The target is the ECF-subfamily RNA polymerase sigma-70 factor from Algoriphagus.

Target sequence: MTAEQIIAGVKAKDRLTTEYLYKKYSKALYTVVCRIISNKQIAEEVFHDSFINITRKIQSEYVHDGHFYTWMANICRKFAKEKNKS

Starting minibinder: SEEDEILKASREIFKLFQKLRKQGLSPEEIKKILKEEMEKRINDEPIYYLIFSMIVNFMEMVMNEDDGDDSIKSAEKIERKLLEEEEEEEEL

Computed backbone of the complex, before any changes:
Amino acid sequence: MTAEQIIAGVKAKDRLTTEYLYKKYSKALYTVVCRIISNKQIAEEVFHDSFINITRKIQSEYVHDGHFYTWMANICRKFAKEKNKS
Amino acid sequence: SEEDEILKASREIFKLFQKLRKQGLSPEEIKKILKEEMEKRINDEPIYYLIFSMIVNFMEMVMNEDDGDDSIKSAEKIERKLLEEEEEEEEL
């Protein structure tokens, strides 16, 4: 599936497409969080929350510009940095 | 407020996964318990299926890895490929 197909399916709330999104991107995105948060338990929680936020933003406001992974990674970094400040 | 309730539920289920893993349950035992907790959600909202699916996939990612170093190298390889795909899309 292309990024455009994934985004369209997630906007339509298609279960298989949303699962494909997770399977394709989760390992890389989790590593992004782990680079910022050293505590494994906290990193897992932050990643879980980040991915829910990503899915919701795709459904509400995301407009694809060719930088889909980078956009998701930036959300993960934002959540991780915010968690470290608390 | 609806968003807050969904996030609260997702965190509760994720913490249950973390607890069960610490107790030493197998991935199959954990999946069964998480499915039962999901079925207690009367609304059957699509978001709860997504939460369950995410937690199960995360569990399989972190519990089925035999070697932590290989897992990190694999994740870095995947990230490089994803970035390369973005660069190729721009060049076309």

All structures and outcomes here were computed, with each outcome resting on a score for the predicted interface, and none was confirmed by experiment.

## Variant 1: position 50

Changing L to F at position 50, in the binder's third helix, left the score about level. Leucine packed against target T18 and T55, and the larger ring kept both while also reaching F51. The site appeared to accept either hydrophobic residue, and the starting design remained the running best.

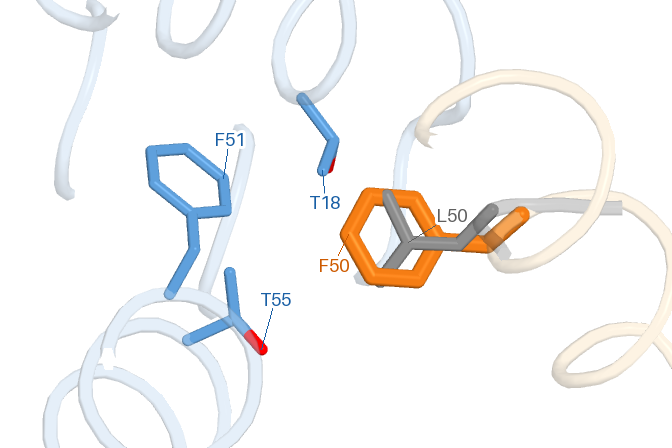
L to F at position 50 beside target T18, F51 and T55, with the old side chain gray, the new one orange and target residues blue. Dashes in these pictures mark polar contacts in a single prediction; a bond that most other predictions lack is treated as absent in the text.

## Variant 2: positions 49 and 75

Two edits, Y to H at position 49 in the third helix and A to G at position 75 in the fourth, gave a variant superior by the score. Both loosened their own contacts: H49 only grazed target R15, and G75 only grazed K27, A28 and T31, where tyrosine had packed on R15 and alanine on K27.

Nearby, binder S71 replaced S74 in hydrogen bonding to target K27, and binder E76 gained a salt bridge with target R35. Removing the methyl group may have let the fourth helix settle differently, but neither edit was tested alone. Both were carried forward.

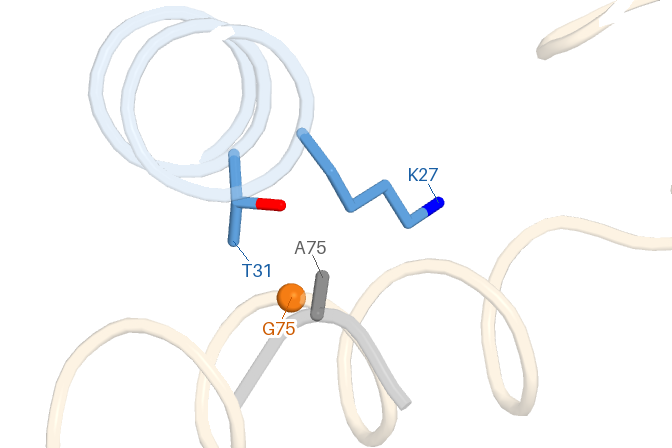
A to G at position 75, with target K27 and T31.

## Variant 3: position 14

With F to H at position 14, in the first helix, the design was inferior by the score. Histidine kept the packing against target E44, E45 and H48 and added a hydrogen bond to H48. Burying a polar ring may have cost more than that bond returned, so F14 stayed.

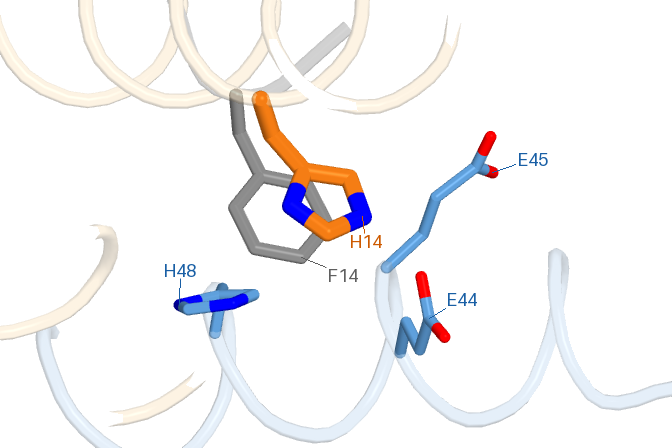
F to H at position 14, with target E44, E45 and H48.

## Variant 4: position 73

The edit K to L at position 73, in the fourth helix, made no appreciable difference. Neither side chain touched the target consistently, which probably explained why removing a charge mattered so little. The running best was unchanged.

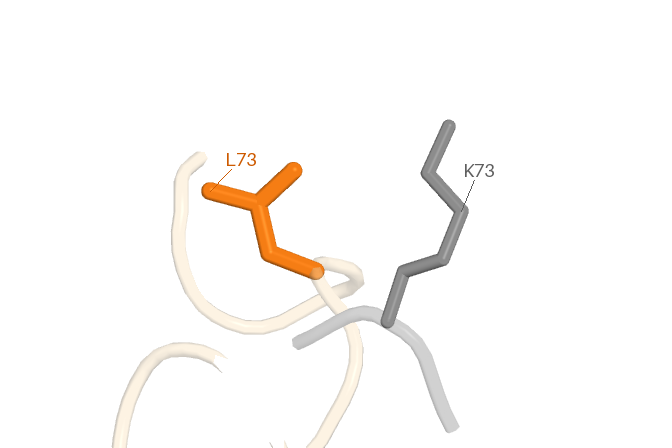
K to L at position 73, with the old binder laid onto the new pose and no target residue near enough to draw.

## Variant 5: position 49

H to S at position 49 scored on a par with the running best. Serine formed a hydrogen bond to target R15, which histidine had only brushed. That polar contact apparently added little, and H49 was retained.

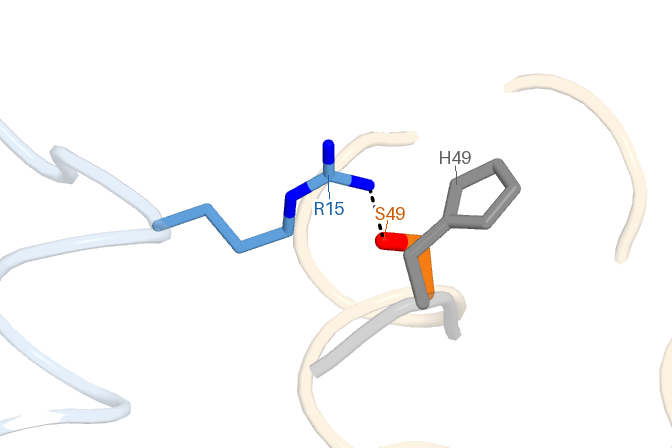
H to S at position 49, with target R15.

## Variant 6: position 53

Replacing S with M at position 53, in the third helix, proved superior by the score. Serine had made a hydrogen bond to target E19, whereas methionine packed across T18, E19 and Y22. Binder L50 lost contact with target T18, and binder M54 gained contact with target H48. Covering this stretch of helix with a long nonpolar chain was probably worth more than the hydrogen bond. M53 joined the running best.

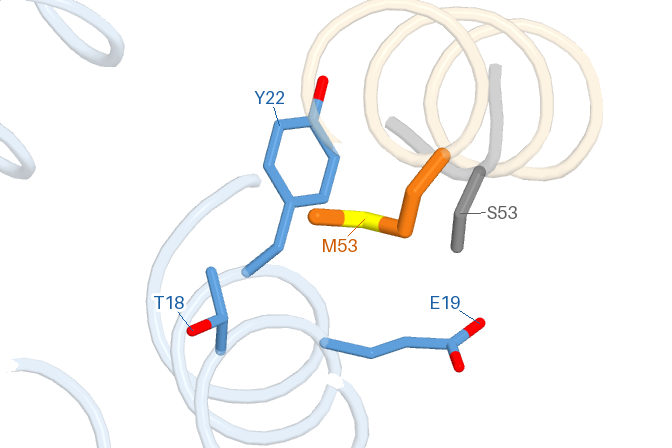
S to M at position 53, with target T18, E19 and Y22.

## Variant 7: position 49

Next came H to W at position 49, which was superior by the score. In the running best, histidine now packed on target R15 and hydrogen bonded to it. Tryptophan gave up the bond but spanned both R15 and T18, while binder L50 regained target T55. A broad aromatic face can lie well along an arginine side chain, a plausible source of the gain. W49 was kept.

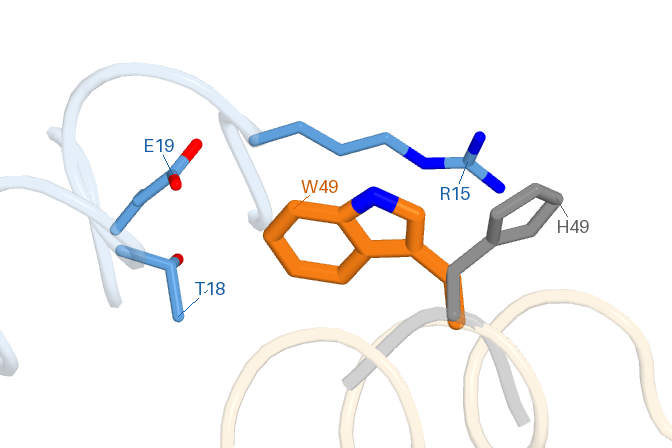
H to W at position 49, with target R15, T18 and E19.

## Variant 8: position 49

W to P at position 49 came out inferior by the score. Proline still touched target R15 but not T18. Binder L50 shifted from target T55 to T18, and binder M54 lost target H48 and I52. Proline offers less surface and lacks a backbone NH, so it may have disturbed the seating of the helix as well. W49 stayed.

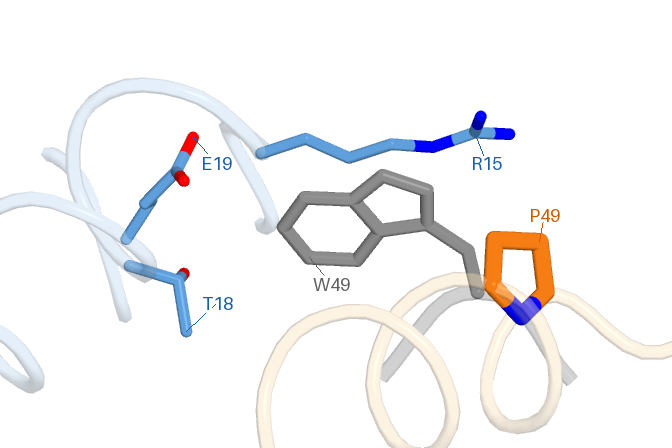
W to P at position 49, with target R15, T18 and E19.

## Variant 9: positions 83 and 86

Pairing L to Q at position 83 with E to Y at position 86, both in the fourth helix, produced a design inferior by the score. Q83 packed on target Y69 as leucine had. E86 had hydrogen bonded to the backbone of target F68, Y69 and T70 and to the T70 side chain, whereas tyrosine packed and bonded at G66 and H67.

A carboxylate suits the exposed NH groups at the start of a helix, so losing it was the likelier cause, though the edits were not separated. Neither was kept.

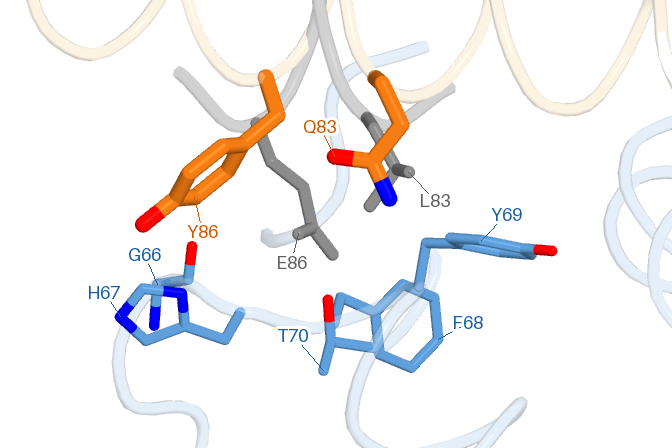
L to Q at position 83 and E to Y at position 86, with target G66, H67, F68, Y69 and T70.

## Variant 10: position 82

By the score, L to T at position 82, also in the fourth helix, was inferior. Leucine packed against target K24, Y25 and Y69, but the shorter threonine reached only the tyrosines. Binder S71 also lost its hydrogen bonds to target K27. A small polar residue probably filled this site less well, and L82 remained.

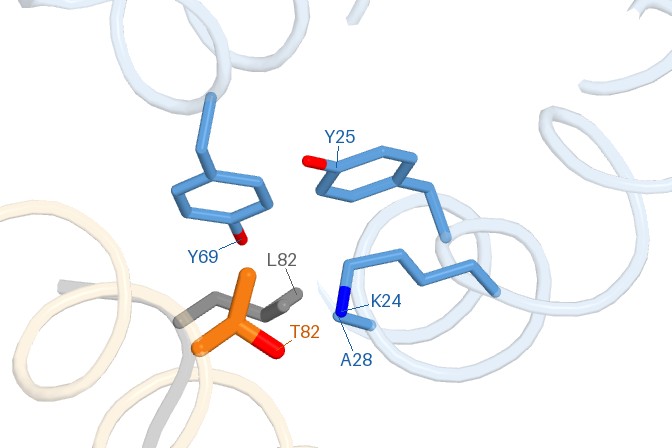
L to T at position 82, with target K24, Y25, A28 and Y69.

## Variant 11: position 14

F to L at position 14 roughly tied with the running best. Leucine held target E44 and E45 but lost H48, while binder E2, E3 and I6 picked up target R56, N53 and I52, respectively. Set beside the histidine result, this suggested that nonpolar character mattered more here than a ring. F14 was retained.

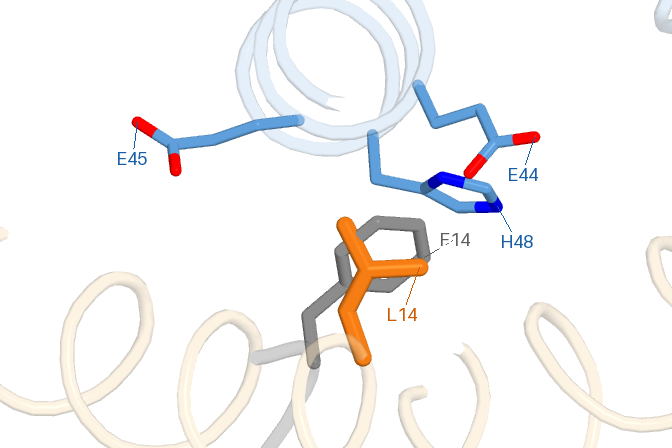
F to L at position 14, with target E44, E45 and H48.

## Variant 12: positions 50 and 57

The combination of L to H at position 50 and N to W at position 57, both in the third helix, was far inferior by the score. H50 packed on target R15 instead of T55. W57 packed on target E19, Y22 and K23 but lacked asparagine's hydrogen bond to E19. Binder W49 and M53 both lost target T18, and M53 lost E19 too.

A polar ring at a hydrophobic site, crowding by tryptophan, or both could have displaced these neighbors. Both edits were discarded.

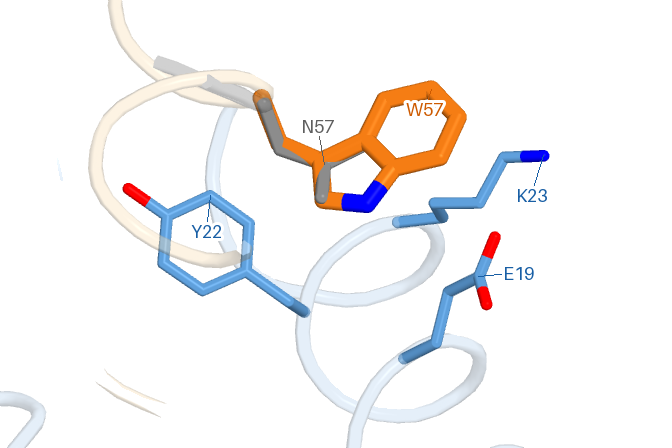
N to W at position 57, with target E19, Y22 and K23.

## Variant 13: position 76

The score was essentially unmoved by E to S at position 76, in the fourth helix. A salt bridge with target R35 became a hydrogen bond. Binder E79 also paired with that arginine, perhaps making the charge at 76 dispensable. The running best kept E76.

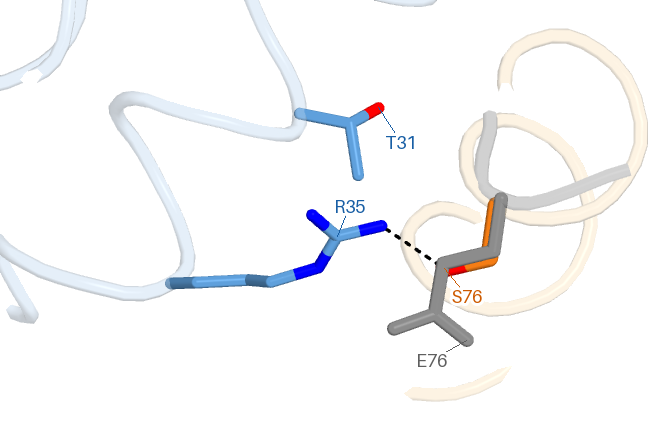
E to S at position 76, with target T31 and R35.

## Variant 14: position 49

W to Y at position 49, restoring the starting residue, scored about the same. Tyrosine packed on target R15 and traded the T18 contact for a hydrogen bond to E19. Either large aromatic seemed to serve, hinting that the gain in variant 2 owed more to G75 than to H49. W49 stayed.

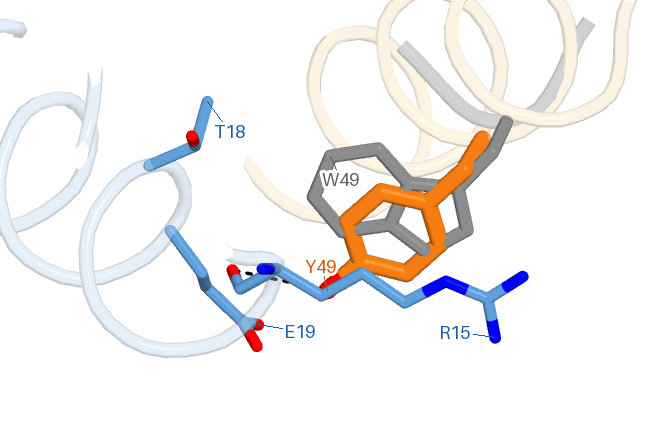
W to Y at position 49, with target R15, T18 and E19.

## Variant 15: position 11

Exchanging R for H at position 11, in the first helix, made the design superior by the score. Arginine had packed on target D49 and formed a salt bridge with it. Histidine packed on both E45 and D49 and hydrogen bonded to D49. Binder S10 added a backbone hydrogen bond to target H48, and binder I47 and L50 gained target R56 and I52, respectively. The compact ring may have allowed a snugger fit that outweighed the salt bridge. This became the running best.

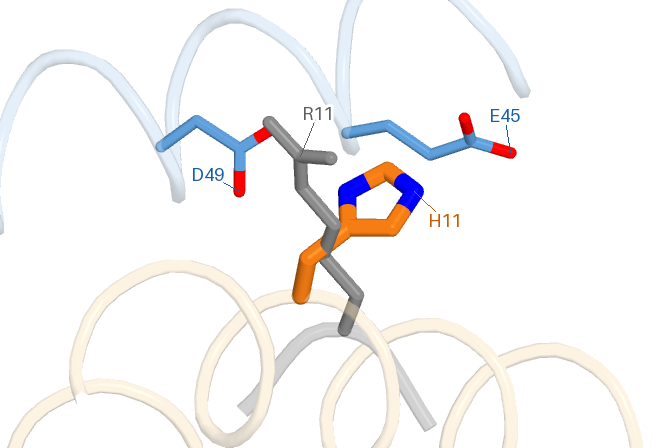
R to H at position 11, with target E45 and D49.

## Variant 16: position 18

Q to R at position 18, in the same helix, was inferior by the score. Glutamine hydrogen bonded to target E44 and the backbone of Q41, and packed on E45. Arginine merely packed on Q41, and binder S10 lost its bonds to target H48. Despite the acidic surroundings, glutamine's reach and bonding geometry apparently mattered more than a positive charge. The edit was dropped.

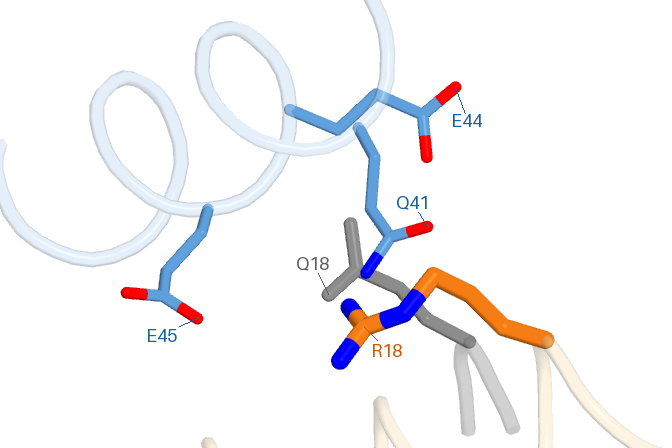
Q to R at position 18, with target Q41, E44 and E45.

## The design and its target

Variant 15 was the best overall, far superior to the start by the score and with a confidently predicted interface. It carried R to H at position 11, Y to W at 49, S to M at 53 and A to G at 75.

Final sequence: SEEDEILKASHEIFKLFQKLRKQGLSPEEIKKILKEEMEKRINDEPIYWLIFMMIVNFMEMVMNEDDGDDSIKSGEKIERKLLEEEEEEEEL

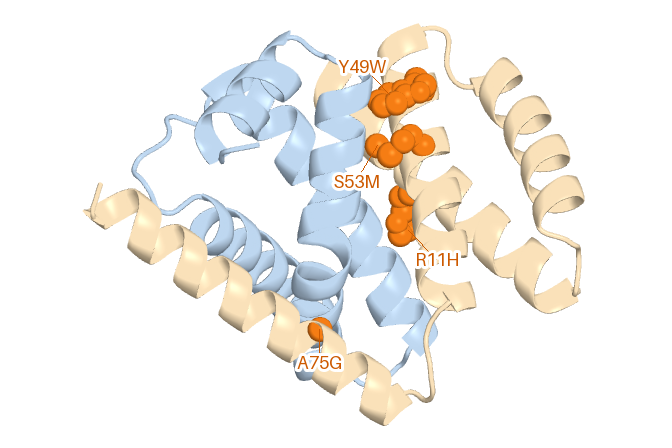
The final complex, with the target pale blue, the binder pale orange and side chains that differ from the start as orange spheres.

The predictions favored broad packing from the binder's third helix: a large aromatic at 49 against target R15, leucine or phenylalanine at 50 near T55, and methionine at 53 across T18, E19 and Y22. Binder M54, F58 and M61 extended this surface but were never varied. Along the acidic target stretch from E44 to D49, they favored histidine at 11, a nonpolar residue at 14 and glutamine at 18. In the fourth helix, they favored leucine at 82 against target K24, Y25 and Y69, and probably glycine at 75 and glutamate at 86.

The predictions argued against proline at 49, histidine at 14, threonine at 82, arginine at 18, and the paired edits at 50 and 57 or at 83 and 86. On this target, close packing and well-placed hydrogen bonds seemed to count for more than opposite charge alone.